A binder for this site on the DUF370 domain-containing protein from Bacillota had to cover leucine, methionine and phenylalanine side chains while also accommodating the acidic loops and lysine- and arginine-bearing helix around them.

Target sequence: MFIHLSNNESVSEKNIVGIFNLETASMQSDTREFLKQKQKELRTVSLGDDIPEAFVLCDDEYAETVYFTCISAKALAKRGQKAL

Starting binder, a 93-residue minibinder: HRRRRRLRNRIFLVAIAILSGMRGMSPDEERAYLRRQLRRLLRRVLDDDDDDESEEGRKRRIADLIYDAFVNDLDVSPPLAEMIREVLDEVVA

Co-folded model of the target and the binder:
């Protein structure tokens, strides 16, 4: 089951660890360090040309990837709900 | 304080997204991309901020927060830090 994060990017729902609203996401120190490390590892992906509304943490058997998307966390959660 | 923390968190996350979007660009493309994205970010944050501070003071404060995220939180290279400063000064002018 796949969820579209943009027109050209989909991820398996099984690999989604979390969907986070950029405005309200809690950023404790361990979360900030994790995201810094992913950016340095080139494992952060910016989808679209606008300021993102949400980020999606994915974990498959090879790597963890953070997607920044212009689709809201609420809209993404709805897509997962329908896919189930 | 909670409001300022949320602002700093949002700026941090958008800074990561901007760095991710810049990959593979030439220096001229990077500057144009930064100008576009930092103008958008500043506008979005200003619309959410209702401090008593003057608009000029507010713009400068937010630009400083943006600079700090790139330089102090994300450790961008000195040449990139200089470009970001130049673009931020341009955008707030």
């Amino acid at each position: 089951m796949f969820i579209h994060l943009s027109n050209n990017e989909s991820v398996s729902e099984k690999n989604i660890v979390g969907i986070f609203n950029l405005e309200t996401a809690s950023m404790q120190s361990d979360t900030r360090e994790f995201l810094k490390q992913k950016q340095k590892e080139l494992r952060t992906v910016s989808l679209g040309d606008d300021i993102p509304e949400a980020f999606v943490l994915c974990d498959d058997e090879y790597a963890e990837t953070v997607y920044f998307t212009c689709i809201s966390a609420k809209a993404l959660a709805k897509r997962g709900q329908k896919a189930l | 304080h909670r409001r300022r923390r949320r602002l700093r968190n949002r700026i941090f996350l958008v800074a990561i997204a901007i760095l991710s979007g810049m990959r593979g660009m030439s220096p001229d493309e990077e500057r144009a991309y930064l100008r576009r994205q930092l103008r958008r970010l500043l506008r979005r944050v200003l619309d959410d901020d209702d401090d008593d501070e003057s608009e000029e003071g507010r713009k400068r404060r937010i630009a400083d927060l943006i600079y700090d995220a790139f330089v102090n939180d994300l450790d961008v290279s000195p040449p990139l830090a200089e470009m970001i400063r130049e673009v931020l000064d341009e955008v707030v002018a």

All structures and effects on binding described here came from computational prediction, and none from laboratory measurement. Binder helix 1 laid F12, L13 and I16 across a surface formed by target L22, M27, L35, F55 and F68. Helix 2 ran beside the target loop containing D49 and I51, and helix 3 met target R32 and K36. Each mutant was made from the best design at that point, termed the template, and compared with it. All mutations were in the binder.

The first mutant, F12K/L13Q, was strongly disfavored by the calculation. In helix 1, F12 had rested against target M27, R32, L35 and K36, and L13 against target L22, M27, F55 and F68. No reliable pose was obtained with the polar replacements, probably because they suited this largely nonpolar surface poorly.

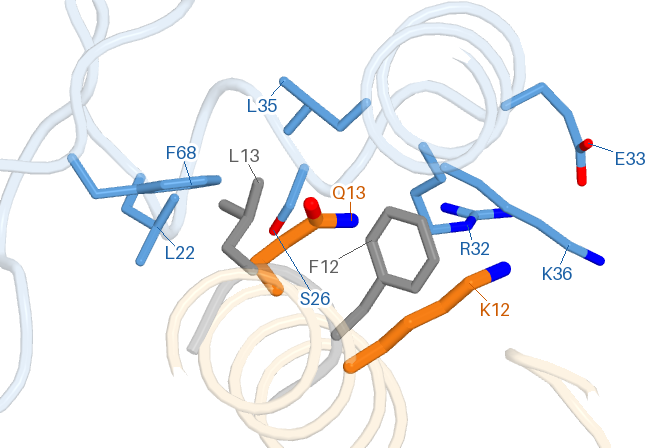
F12K and L13Q near target L22, R32, L35, K36 and F68, with old side chains in gray, new ones in orange and target residues in blue. These views use one predicted model apiece and draw its polar contacts as dashes; only those that persist from model to model count as bonds in the text.

The calculation also strongly disfavored A17T/S77P. T17 touched target P52 and F68 as alanine had, and loop position 77 made no lasting contact in either form. Binder R40 left target I51, but the contacts did not explain so large a penalty.

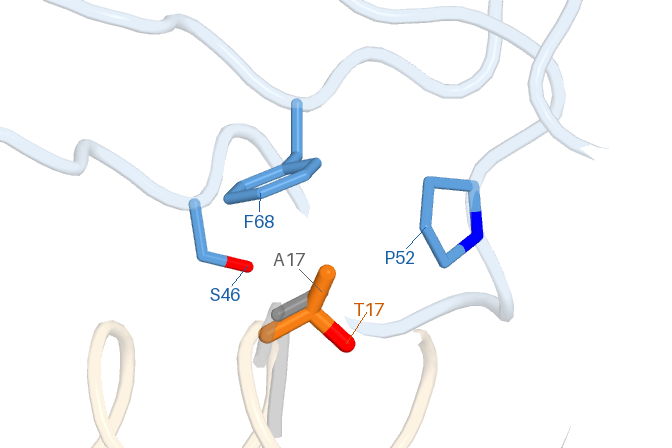
A17T beside target S46, P52 and F68.

A17N/Q37M was favored and became the template. N17 stayed against target P52 and F68 and added a hydrogen bond to target S46. In helix 2, M37 traded glutamine's hydrogen bond to the target D49 backbone for packing against target D50 and I51. Either the added polar bond or the nonpolar cover could have supplied the gain.

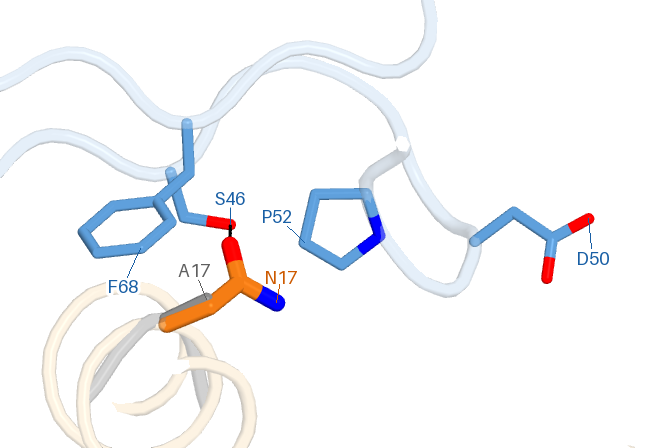
A17N among target S46, D50, P52 and F68.

R2P/N9T/R10F left the calculated outcome essentially unchanged and was not retained. T9 kept contact with target M27 but lost the hydrogen bond to target R32. F10 gave up a salt bridge to target E23 and lay against both E23 and L22, while binder R44 took over the pairing with E23. Position 2 remained off the interface. Gains and losses may have cancelled.

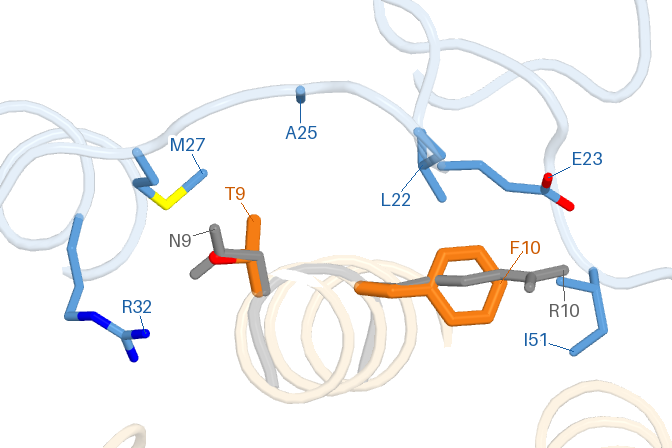
R10F and N9T with target L22, E23, M27 and R32.

R23W/M37K/D73W was heavily disfavored. W23, in the loop after helix 1, still touched target L42 but lacked arginine's hydrogen bonds to target T44. K37 exchanged packing against target D50 and I51 for a salt bridge and hydrogen bond to target D49, and W73 in helix 3 lost the salt bridge to target R32. Binder F12 also left target M27 and L35, so no single cause could be assigned.

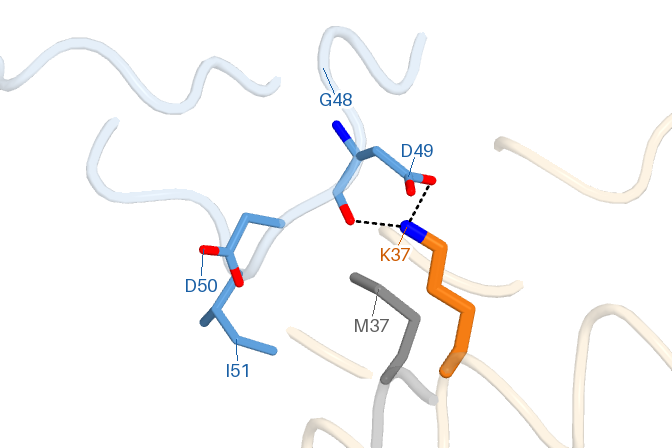
M37K beside target D49, D50 and I51.

With L13Y/Y33W, the calculation again disfavored the mutant. Y13 hydrogen-bonded to the backbone of target A25 and S26 and reached target L35, but lost leucine's contact with target F68. W33 in helix 2 came to rest against target D49. The added contacts apparently did not make up for an altered fit in the nonpolar patch.

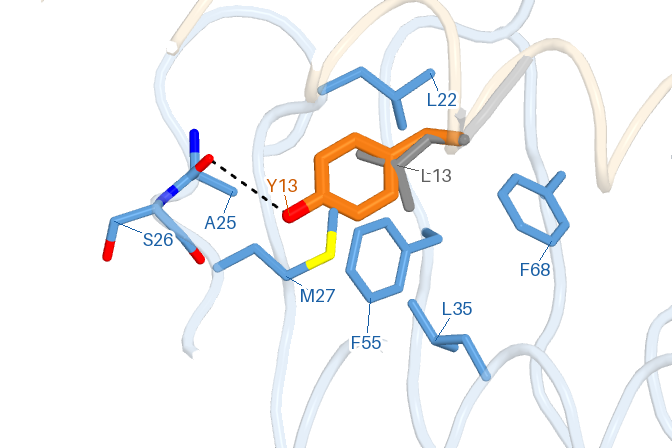
L13Y among target L22, A25, S26, M27, F55 and F68.

N17D/D73E was neither favored nor disfavored, and the template was kept. D17, similar in shape to asparagine, preserved the hydrogen bond to target S46 and the contacts with target P52 and F68. E73 maintained the salt bridge to target R32, although the backbone hydrogen bond to target K36 disappeared.

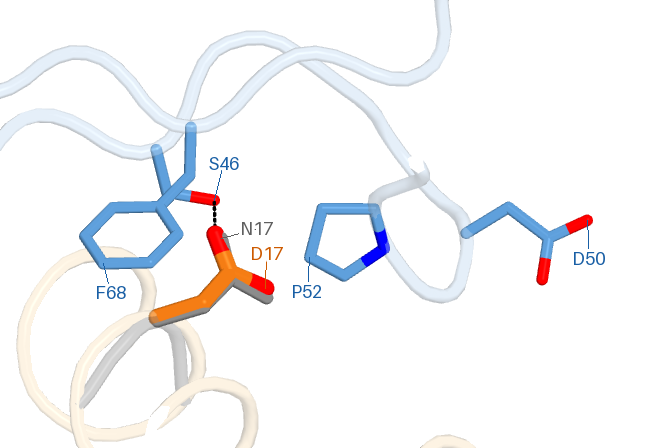
N17D with target S46, P52 and F68.

The calculation disfavored V14W/N17Y/M37N by a wide margin. W14 touched target I51 as valine had, Y17 spread over target S46, P52 and F68 and bonded to the target D50 backbone, and N37 fell out of contact. Binder F12 and L13 both lost target M27, suggesting that the two bulky rings had displaced helix 1.

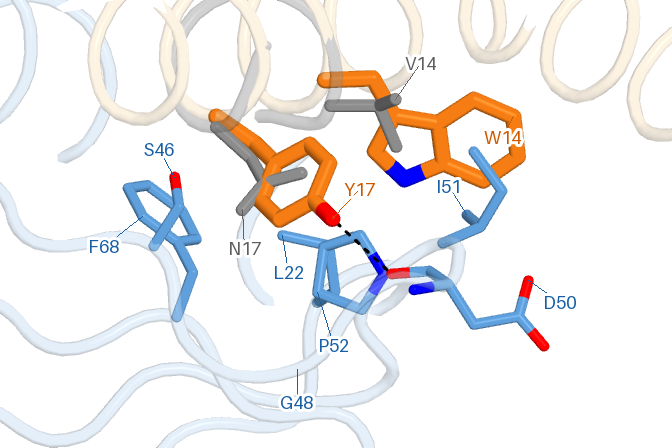
N17Y and V14W near target S46, D50, I51, P52 and F68.

R40L/L74F was likewise strongly disfavored. R40 in helix 2 had formed a salt bridge with target D50, hydrogen-bonded to the target D49 backbone and lain against target I51, whereas L40 only rested against D49. F74 in helix 3 made fuller contact with target K36, but binder R10 lost target E23. Removing a positive charge from beside the acidic loop was a plausible cause.

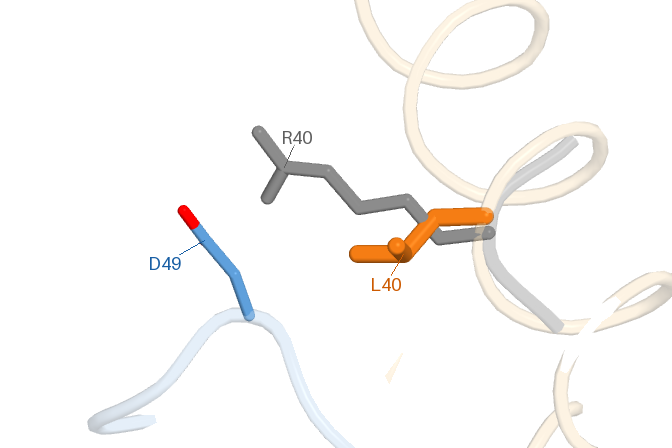
R40L beside target D49, with the old binder superimposed on the new pose.

N9L/L19F was disfavored by the calculation. L9 kept contact with target M27 but could not hydrogen-bond to target R32, and F19 met target Q39 as leucine had. Since T9 had lost the same bond without an overall penalty, changes along helix 1 may have mattered more: binder F12 left target M27, L13 left target F68, and S20 lost its bond to the target T44 backbone.

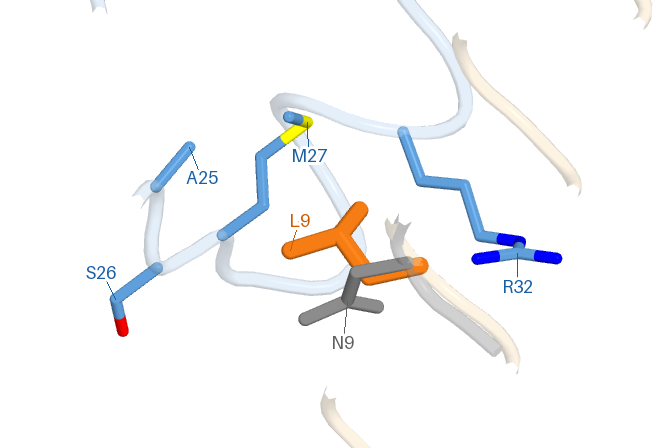
N9L near target M27 and R32.

For R23V/R36F, the calculation showed no clear preference, and the template stood. V23 only grazed target L42 and lacked the hydrogen bonds to target T44, while position 36 in helix 2 stayed at the fringe of target D49. The bonds made by binder R23 thus appeared dispensable.

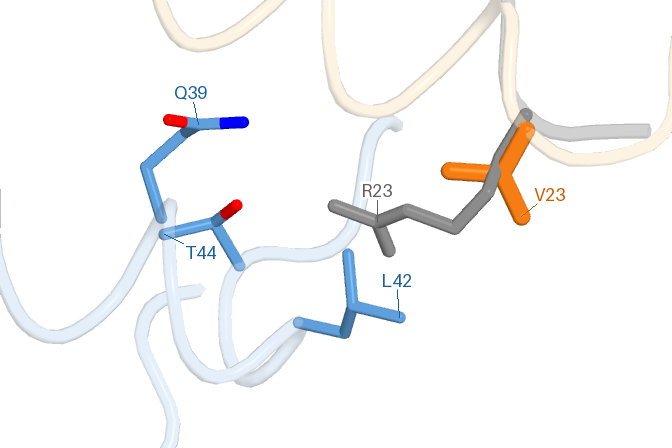
R23V with target Q39, L42 and T44.

The calculation favored H1S/R10F/D48L, which became the new template. F10 again replaced the salt bridge to target E23 with packing against target L22 and E23. In helix 2, D48 had placed a negative charge close to E23, whereas L48 lay against it without repulsion. Binder R44 paired with E23, and position 1 made no contact. The earlier R10F mutant had been neutral, which pointed toward D48L, although that mutation was never isolated.

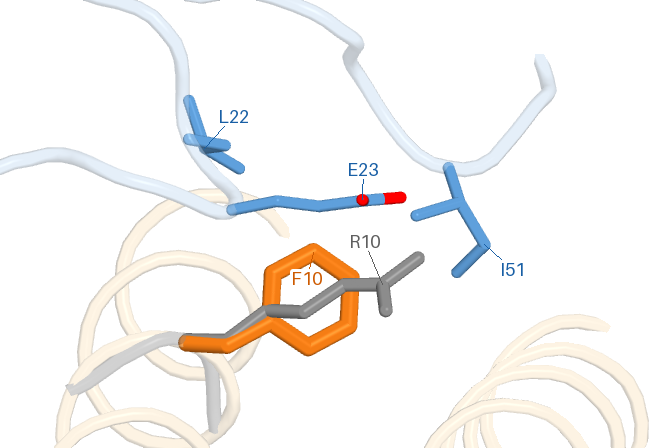
R10F beside target L22, E23 and I51.

R8E/L13H/R23K was disfavored relative to this template. H13 hydrogen-bonded to the target L22 backbone and still touched L22 and F55, but lost target M27 and F68. K23 lacked the hydrogen bonds to target Q39 and T44, and E8 in helix 1 remained marginal to target R32. Given the tolerance of V23, poorer nonpolar packing at position 13 seemed the likelier cause.

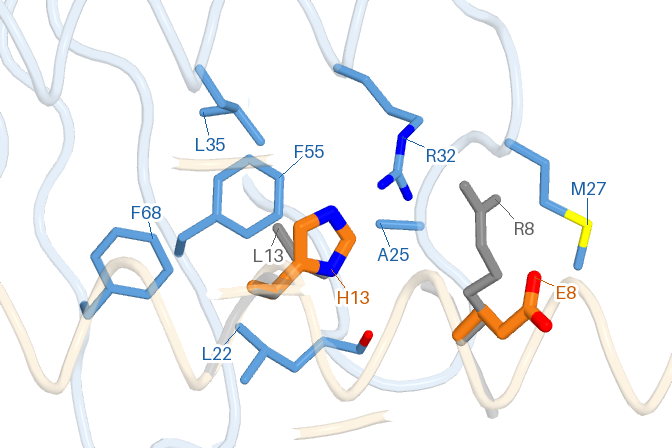
L13H and R8E with target L22, M27, R32, F55 and F68.

The calculation disfavored L13K/L19V/L74S as well. K13 bonded to the target L22 backbone and retained target M27 and F55, but lost target F68 and brought a charge into nonpolar surroundings. The shorter V19 scarcely reached target Q39, and S74 stayed peripheral.

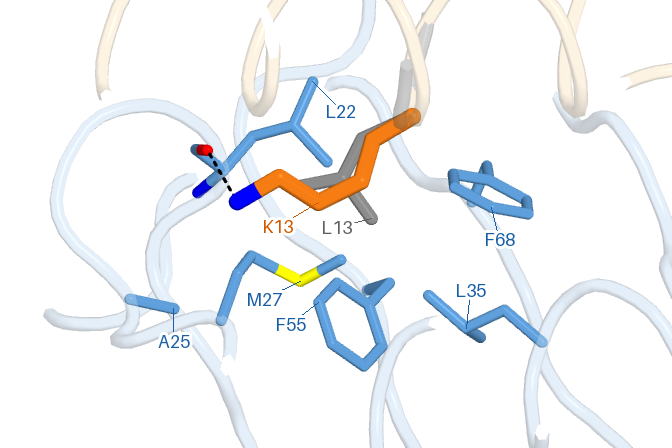
L13K among target L22, M27, F55 and F68.

L13H/L19V/R23K was also disfavored. Here H13 kept target M27 and V19 kept target Q39, while K23 again lost arginine's hydrogen bonds. Contact with target F68 was missing, as in every mutant at position 13 that gave a reliable pose, suggesting that it contributed to leucine's advantage.

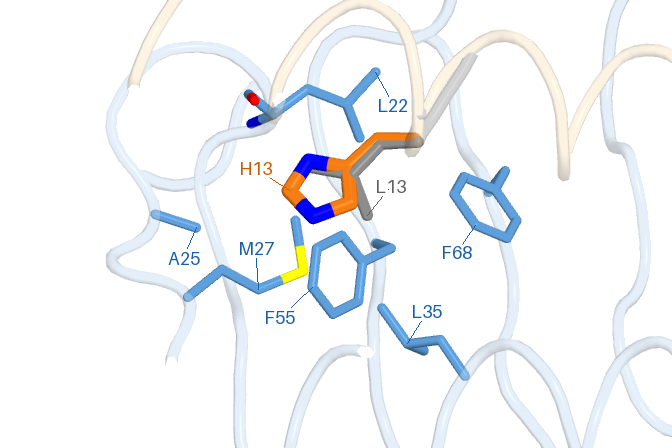
L13H with target L22, M27, F55 and F68.

R8S/F10L made no appreciable difference to the calculation and was not carried forward. S8 gained a hydrogen bond to target R32, and L10 covered target L22 and E23 as phenylalanine had. An aromatic ring therefore seemed unnecessary at position 10.

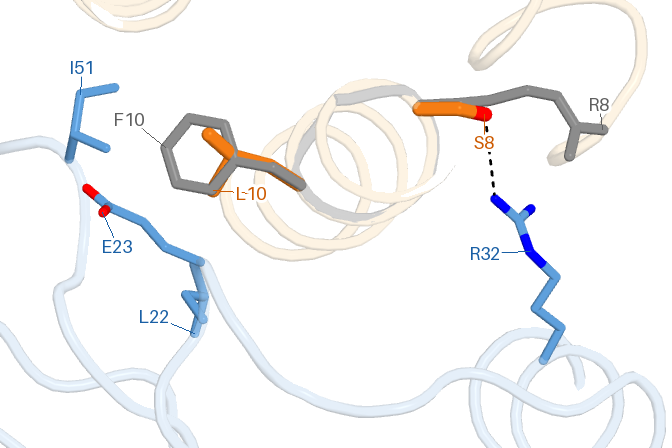
F10L and R8S near target L22, E23 and R32.

The calculation was similarly indifferent to F10Y/R23L, leaving the template in place. Y10 retained contact with target L22 and E23, whereas L23 made no persistent contact. The loss of the bonds to target Q39 and T44 again indicated that this loop position contributed little.

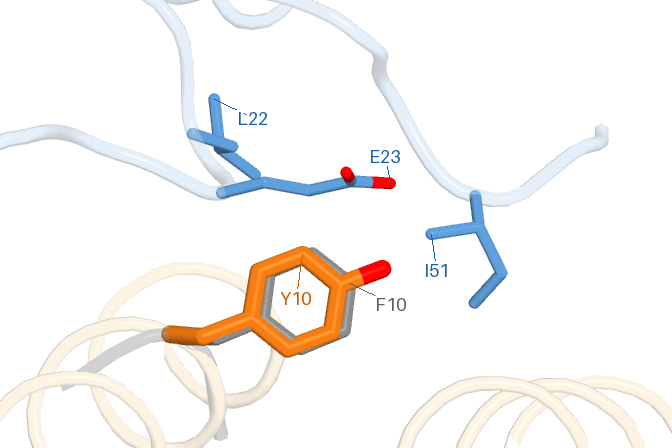
F10Y beside target L22 and E23.

S20D/L41Y/R44N was strongly disfavored by the calculation. S20 in helix 1 had hydrogen-bonded to the side chain and backbone of target T44, R44 in helix 2 had formed salt bridges with target E23 and E53, and L41 had brushed target I51. The mutant could not be placed with confidence. A carboxylate against the target strand and the loss of charge pairing were both plausible causes.

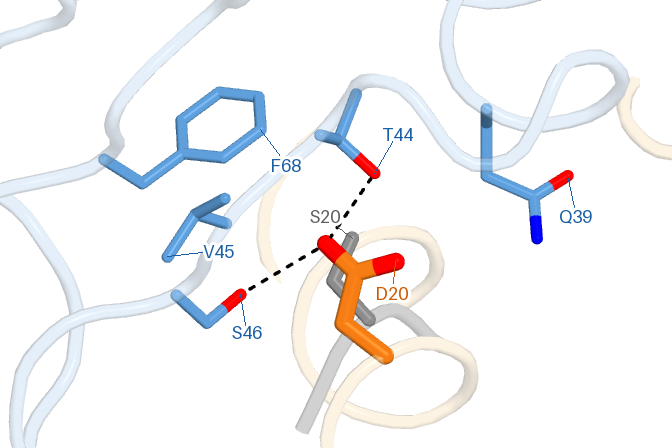
S20D near target Q39, T44, V45 and S46.

The best design overall carried A17N and Q37M together with H1S, R10F and D48L. It was strongly favored over the starting binder, and its interface was predicted with confidence.

Final binder: SRRRRRLRNFIFLVAINILSGMRGMSPDEERAYLRRMLRRLLRRVLDLDDDDESEEGRKRRIADLIYDAFVNDLDVSPPLAEMIREVLDEVVA

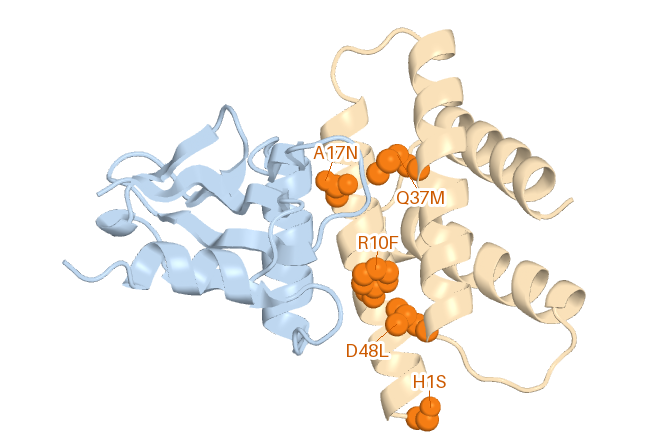
The final complex, with the target in pale blue, the binder in pale orange and side chains that differ from the start as orange spheres.

Although mutations were always made in combination, the predictions favored a nonpolar center on binder helix 1, comprising F12, the unmutated I16 and especially L13, set against target L22, M27, L35, F55 and F68. Around it they favored asparagine or aspartate at position 17 to bond with target S46, serine at 20 against target T44, and methionine at 37 over target I51. Phenylalanine, leucine and tyrosine served about equally at position 10, and position 23 tolerated aliphatic residues.

At the charged edges, the favored designs had binder R40 and R44 facing target D50, E23 and E53, an acidic residue at 73 facing target R32, and uncharged leucine at 48 beside target E23. The predictions argued against polar or charged residues at positions 12 and 13, bulky rings at 14 and 17, threonine at 17, aspartate at 20, and removal of the arginines facing the target's acidic residues.